Q: What is the target, and where does the binder sit?

A: The target is the bacterial ribonuclease VapC. The site spans helices and loops, mixing hydrophobic and charged side chains. The binder is a 71-residue minibinder with two helices.

Q: Here is the target: MSAPAGPLDALGRVVVDASVAIKWFVPEIHAAAARRLLREGLTLLAPDLIWAEVANALWRKWREQELPAEAVEGILDDFRRYPLHITSGESLYDVAWPVAQGSGRTFYDSLYLALAMSNGCPMVTADLRFYNAIKDTPWGRYCLWVEDVP

And the starting binder: DDDDEEYEEAIKSFRYDLASAFMAIYKKLRSSGLSKEEIDRLMSKIRKLFFELFDDFVELLDDDDDDDDDD

Here is the predicted structure of the unmutated complex.
């Protein structure tokens, strides 16, 4: 493989979190950037937690009158059929626990970093607070801000 | 502030209206006789257009509200 050494091209894999995935279906700031991840040759990885996090984000948008109920139902149907490569959160515990301890991020957030580290590929996030918290730590090399996706 | 609340409400309301229109079109296409694949293709194009409209709306709303010369 003689592909360039860019963060996405060389590996062909990326971990996505709920902040990115929701933007594939809901118009929000950074949605255009998040949708650039929906391209051929890129394998999208996520821990199984992503299902609950996306569902909860959609529930909140419905409760806050940002989406009608039928739109939430449609997005949930579409999302469950998305070709994500899902990893069990349990299989990530040994990596996620030291990350949570060292980073001060929740265990939930640390599962995404753990998956990225375990695969040797970046995660992409649209959660600015999360990104700012880790970008200058040893884990920051595994985290790409959504607008920085080539 | 009231200005921040009005801005956020306009964004949320527009998002709601776009999502409602998206679903209304989908329901119409579901009853049209088109195949699932044809409907998915059309809805993908519609979603892209609605995302572009949302971005344009936010940009126009920011231009109208930004009278300050903040850094």
């Amino acid at each position: 493989m003689s592909a360039p050494a860019g963060p996405l091209d060389a590996l062909g894999r990326v971990v996505v979190d709920a902040s990115v995935a929701i933007k594939w279906f809901v118009p929000e700031i950074h949605a255009a950037a998040a949708r650039r991840l929906l391209r051929e040759g890129l394998t999208l990885l996520a821990p199984d937690l992503i299902w609950a996090e996306v569902a909860n984000a959609l529930w909140r948008k419905w409760r806050e009158q940002e989406l009608p109920a039928e739109a939430v139902e449609g997005i949930l149907d579409d999302f469950r059929r998305y070709p994500l490569h899902i990893t069990s959160g349990e299989s990530l515990y040994d990596v996620a626990w030291p990350v949570a301890q060292g980073s001060g991020r929740t265990f939930y957030d640390s599962l995404y970093l753990a998956l990225a580290m375990s695969n040797g590929c970046p995660m992409v996030t649209a959660d600015l607070r999360f990104y700012n918290a880790i970008k200058d730590t040893p884990w920051g090399r595994y985290c790409l801000w959504v607008e920085d996706v080539p | 502030d009231d200005d921040d609340e009005e801005y956020e409400e306009a964004i949320k309301s527009f998002r709601y209206d776009l999502a409602s229109a998206f679903m209304a079109i989908y329901k119409k296409l579901r009853s049209s006789g088109l195949s699932k694949e044809e409907i998915d293709r059309l809805m993908s194009k519609i979603r892209k257009l609605f995302f572009e409209l949302f971005d344009d709306f936010v940009e126009l709303l920011d231009d109208d509200d930004d009278d300050d010369d903040d850094d």

How are substitutions judged?

A: Each round is compared with the template, the best design so far. All structures and binding effects, however plausible, are computed rather than measured.

Q: Round 1 is M23->A. Binder M23 rests against target E70 and A71. How would you describe the impact on binding?

A: Negative, by prediction. No reliable pose emerges, perhaps because alanine removes too much contact surface. The template stays.

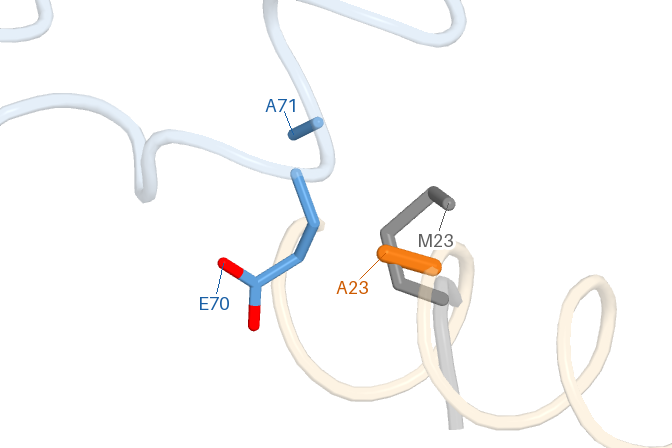
M23->A near target E70 and A71, with the old side chain gray, the new one orange and target residues blue. These views use one predicted model apiece and draw its polar contacts as dashes; the text goes by what most predictions agree on, which may be fewer bonds.

Q: Binder K12 touches target E66, Y16 lies along target Q65 through P68, and F54 meets target P27 and E28. Would K12->R + Y16->W + F54->H tighten or loosen the grip?

A: Loosen it greatly, the prediction says. There is no dependable pose, so the cause is unclear.

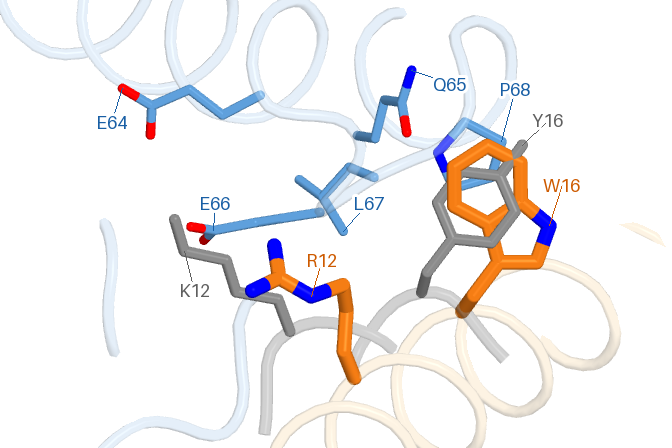
Y16->W and K12->R near target E64 through P68.

Q: Binder M23 and F54 have those same contacts, and D55 grazes target E28. Does M23->L + F54->K + D55->L weaken or strengthen the association?

A: It is predicted to weaken it sharply, again without a trustworthy pose. Losing the F54 ring is a suspect, though not isolated.

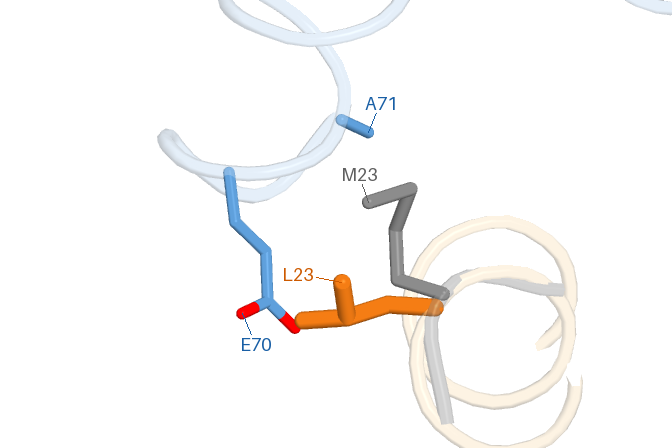
M23->L overlaid on the template's pose, near target E70 and A71.

Q: Binder A19 touches target P68, while F51 covers target W24 through P27, A31 and R35. How does A19->M + F51->V compare with the template?

A: It outperforms it in predicted affinity and becomes the template. M19 reaches target P27, L67 and A71, and V51 sits on target A31 and A32. Binder L18 gains target P27, though binder R47 loses its salt bridge to target D78. Adding bulk on one helix and trimming the other may improve the hydrophobic fit.

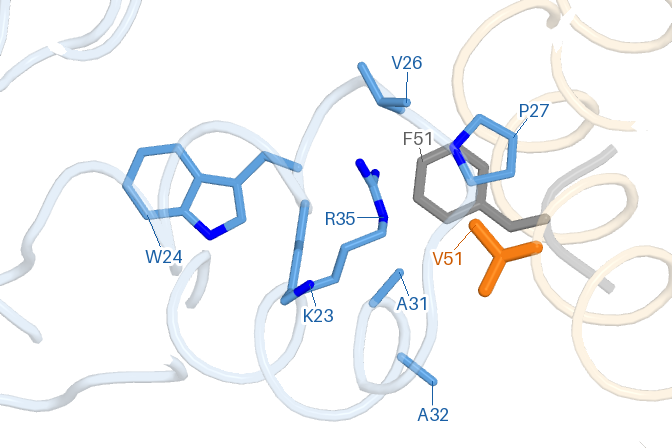
F51->V near target W24, V26, P27, A31, A32 and R35.

Q: Binder M23 meets target E70 and A71, and V51 meets target A31 and A32. Evaluate M23->Y + V51->L: better, worse or equivalent?

A: A worse binder, as modelled. Y23 shifts to target A71, G74 and I75, L51 moves to target P27 and R35, and binder K12 loses target E66. The larger side chains may unsettle the fit.

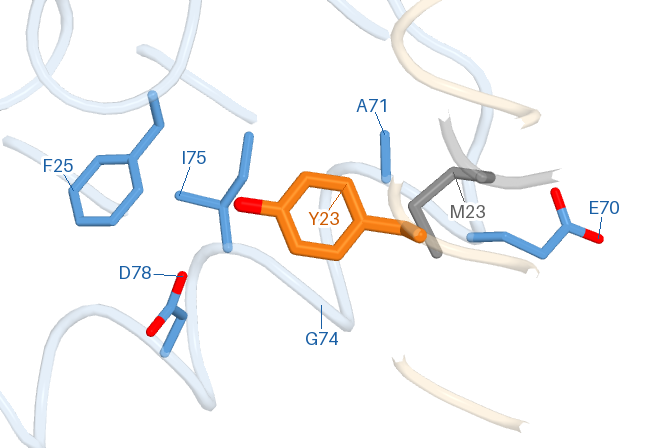
M23->Y near target E70, A71, G74 and I75.

Q: Binder Y16 lies along target Q65 through P68, with a backbone hydrogen bond to E66. Say whether Y16->F raises binding.

A: It doesn't; predicted binding is about flat. F16 keeps all those contacts, so the hydroxyl seems dispensable. The template stays.

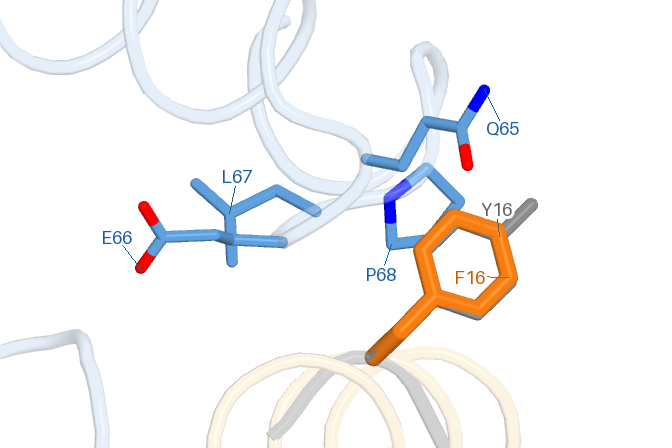
Y16->F beside target Q65 through P68.

Q: Binder Y16 lines that loop, and F54 now touches target P27, E28 and I29. What is the impact of Y16->W + F54->A?

A: Strongly negative, by prediction, with no reliable pose. Alanine probably cannot supply the ring's packing, but tryptophan's share is unknown.

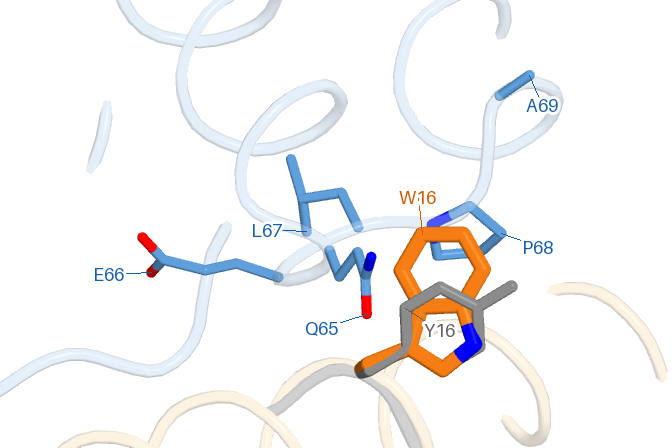
Y16->W overlaid on the template's pose, near target Q65 through A69.

Q: Binder K12 pairs with target E64 and touches E66. Binder R15 touches target V26, hydrogen-bonds to the P27 backbone and pairs with E66. Binder S44 grazes target R35. Would K12->E + R15->K + S44->T tighten or loosen the grip?

A: Loosen it greatly, the prediction says, leaving no dependable pose. E12 may repel the target's glutamates, and lysine offers fewer hydrogen-bonding options than arginine.

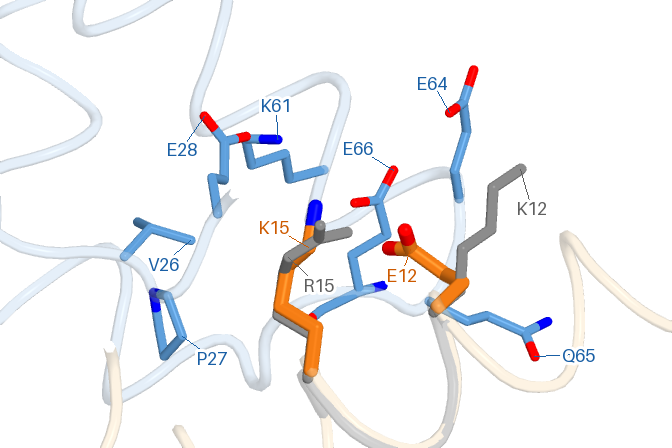
R15->K and K12->E overlaid on the template's pose, near target V26, P27, E64 and E66.

Q: Binder R15 has those contacts, L18 rests on target P27, and K36 has no steady partner. Does R15->H + L18->Y + K36->M weaken or strengthen the association?

A: It is predicted to weaken it sharply, and no credible pose emerges. Histidine lacks arginine's reach and reliable charge, and tyrosine might crowd the loop.

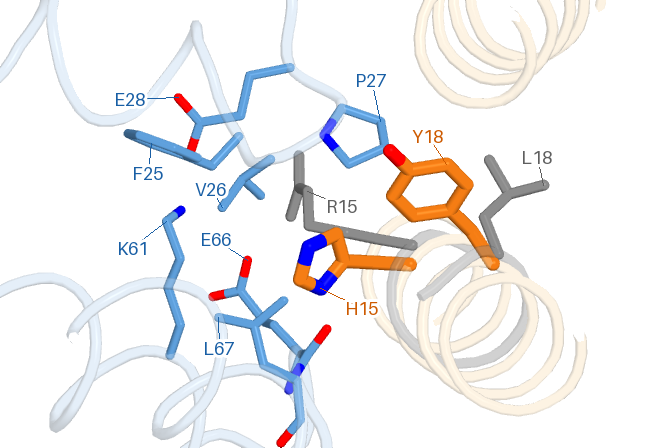
R15->H and L18->Y overlaid on the template's pose, near target V26, P27 and E66.

Q: Binder Y16 lies along target Q65 through P68, while K36 and K48 lack steady contacts. How does Y16->F + K36->E + K48->D compare?

A: It outperforms the template in predicted affinity and replaces it. F16 keeps the loop contacts, E36 has no steady partner, and D48 forms a salt bridge with target R35. Since Y16->F alone is neutral, the charge reversals probably account for the gain.

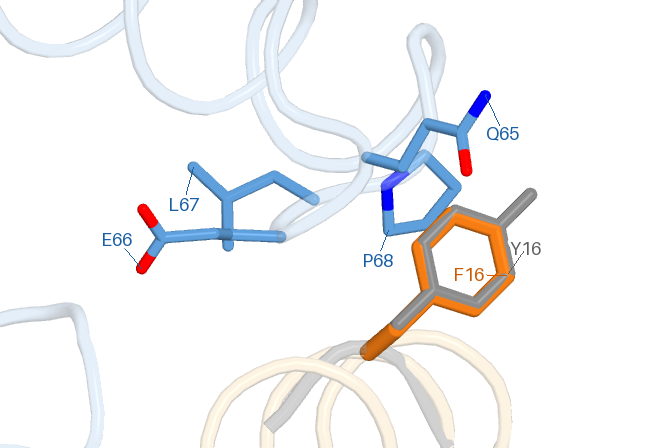
Y16->F alongside target Q65 through P68.

Q: Binder Y26 makes no lasting contact. Evaluate Y26->R.

A: A better binder, as modelled, and the new template. R26 forms a salt bridge with target D78, which apparently outweighs the one lost between binder K27 and target E70.

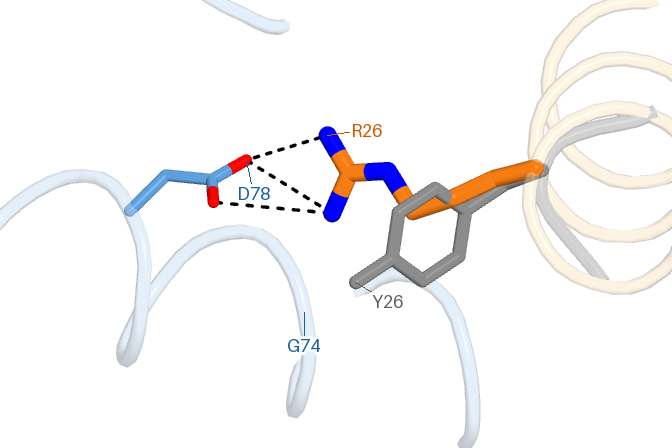
Y26->R near target G74 and D78.

Q: Binder L18 rests on target P27, and D48 pairs with target R35. Say whether L18->V + D48->S raises binding.

A: It doesn't; it lowers predicted binding a great deal. V18 only grazes the proline, and S48 trades the salt bridge for a hydrogen bond. Either loss could be responsible.

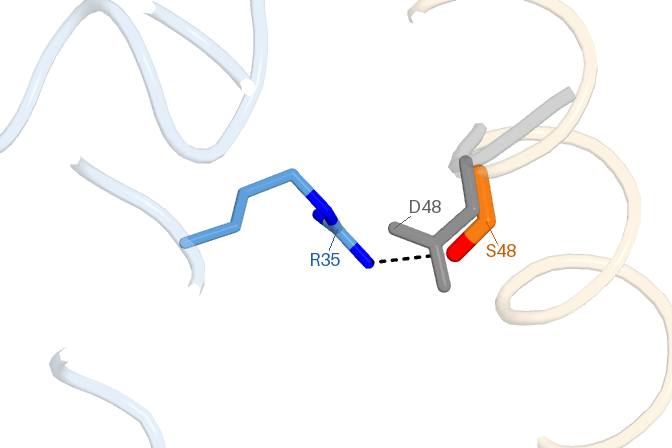
D48->S near target R35.

Q: Binder F16 lines target Q65 through P68. Binder R47 contacts target F25 and R35, a like charge, and again pairs with D78. What is the impact of F16->W + R47->L?

A: Negligible, by prediction, so the template stays. W16 keeps the loop packing but loses the backbone hydrogen bond. L47 touches target F25, P27 and R35, perhaps offsetting lost polar bonds with packing and less repulsion. Tryptophan at 16 can therefore be tolerated.

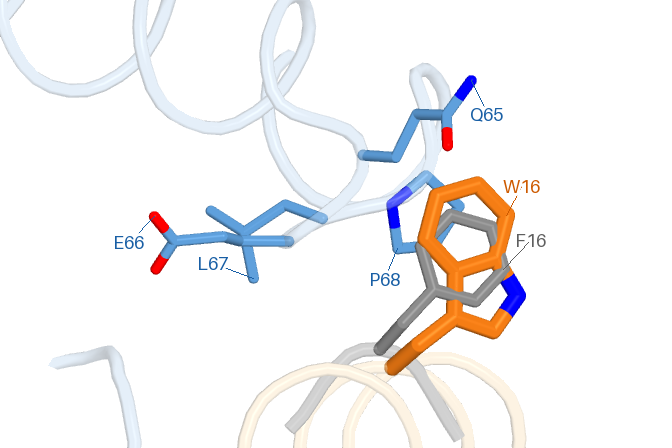
F16->W beside target Q65 through P68.

Q: Binder M23 still touches target E70 and A71. Would M23->A tighten or loosen this template's grip?

A: Loosen it, the prediction says. A23 keeps only target E70, and binder F16 loses its backbone hydrogen bond. Methionine's extra reach seems useful in this setting.

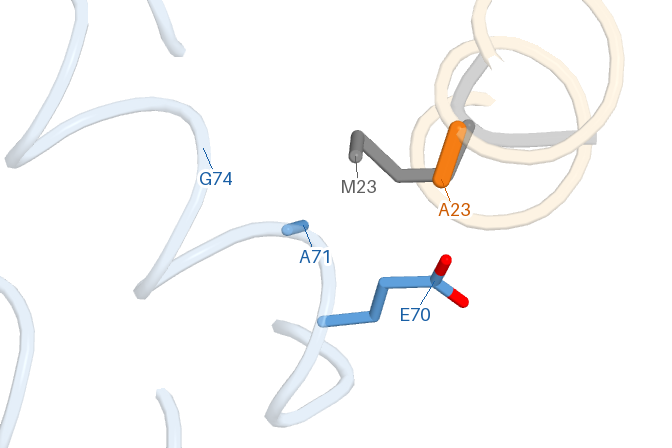
M23->A near target E70, A71 and G74.

Q: Binder M23 has those contacts, D40 grazes target R81, and D17 and D63 have no steady partners. Does D17->L + M23->A + D40->M + D63->E weaken or strengthen the association?

A: It is predicted to strengthen it, and all four carry forward. M40 lies against target R81 and Y82, while binder R26 adds packing on target G74 and D78 and a salt bridge to D77. A23 touches only target E70, binder L18 loses target P27, and L17 and E63 make no steady contact. Since M23->A alone is unfavorable, its companions apparently compensate, plausibly through M40.

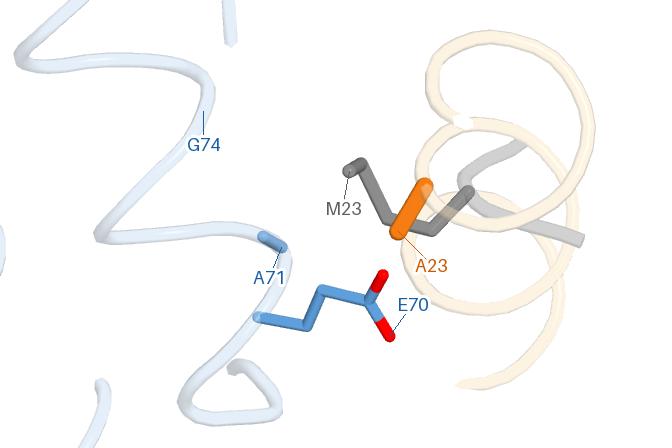
M23->A beside target E70, A71 and G74.

Q: Binder E6, A21 and D62 have no steady target contacts. How does E6->T + A21->I + D62->N compare?

A: It matches the template closely in predicted affinity and is not kept. The new residues also lack contacts, which probably explains the tie.

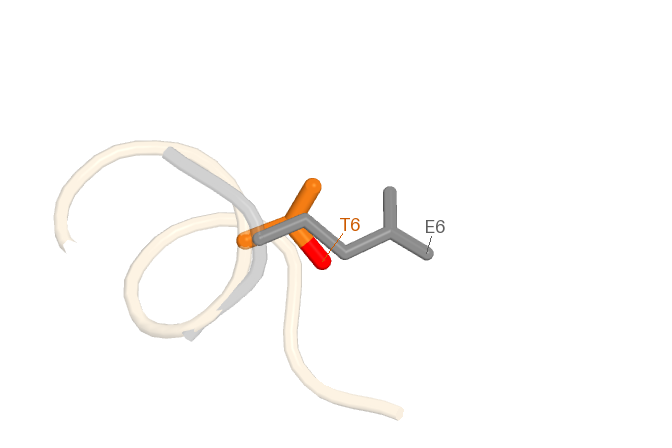
E6->T, with no target residue close enough to draw.

Q: Binder R30 pairs with target D78 but sits near the like-charged R81, and binder L49 has no steady partner. Evaluate R30->Y + L49->I.

A: Equivalent, as modelled, so the template stays. Y30 only brushes both target residues, and I49 makes no steady contact. Losing attraction and repulsion together may cancel out.

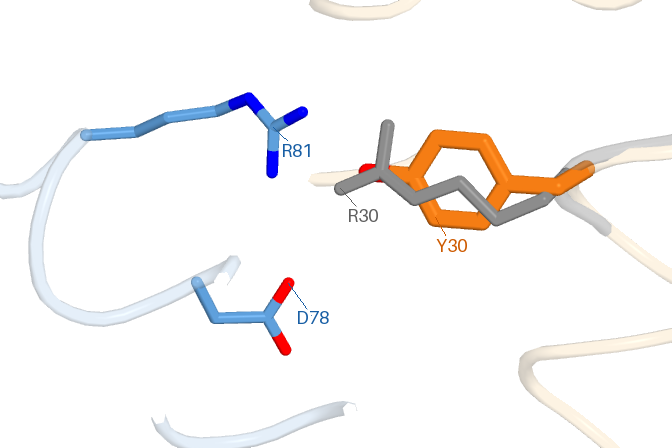
R30->Y near target D78 and R81.

Q: Binder R26 pairs with target D77 and D78, and F54 meets target P27 and E28. Binder F50 grazes target P27, and D55 grazes target E28 and A32. Say whether R26->E + F50->L + F54->Y + D55->S raises binding.

A: It doesn't; it lowers predicted binding. E26 loses both salt bridges and puts negative charge beside target D78, the likeliest cause. L50 and Y54 keep their predecessors' contacts, while S55 has no steady partner.

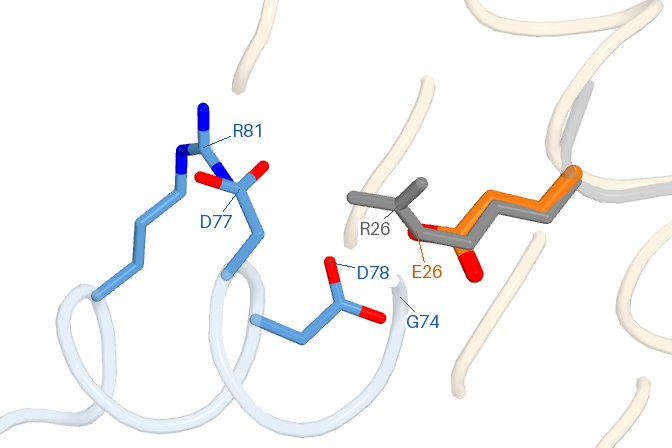
R26->E near target G74, D77, D78 and R81.

Q: Which design is best overall?

A: The template from round 15, with a confidently modelled interface and far better predicted binding than the start: DDDDEEYEEAIKSFRFLLMSAFAAIRKKLRSSGLSEEEIMRLMSKIRDLFVELFDDFVELLDEDDDDDDDD

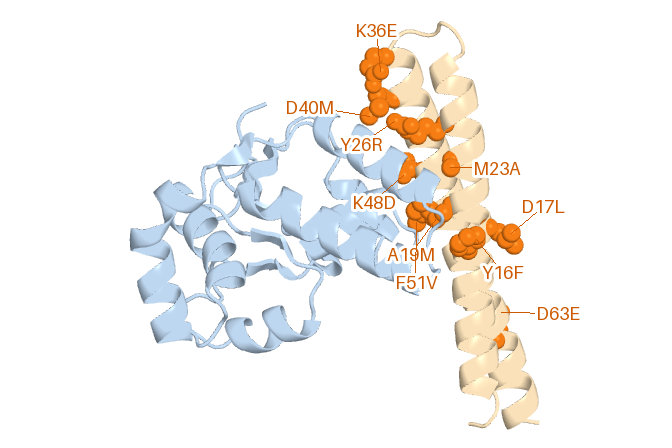
The final complex, with the target pale blue, the binder pale orange and side chains that differ from the start as orange spheres.

Q: What does this target want from a binder?

A: The predictions favor a hydrophobic center bordered by complementary charges. That means an aromatic ring at binder 16 along target Q65 through P68, methionine at 19 reaching target P27, L67 and A71, compact valine at 51 over target A31 and A32, and methionine at 40 against target R81 and Y82. Around these, they favor arginine at binder 26 for target D77 and D78, aspartate at 48 for target R35, and glutamate at 36, which pairs with target R81 in the final model.

They also favor keeping binder K12, R15, L18 and F54, although these are only changed in combination. Binder positions 30 and 47 seem more tolerant. The predictions disfavor acidic residues facing the target's acidic patches, enlarging binder 23 and 51 together, and trimming 23 to alanine without compensation elsewhere.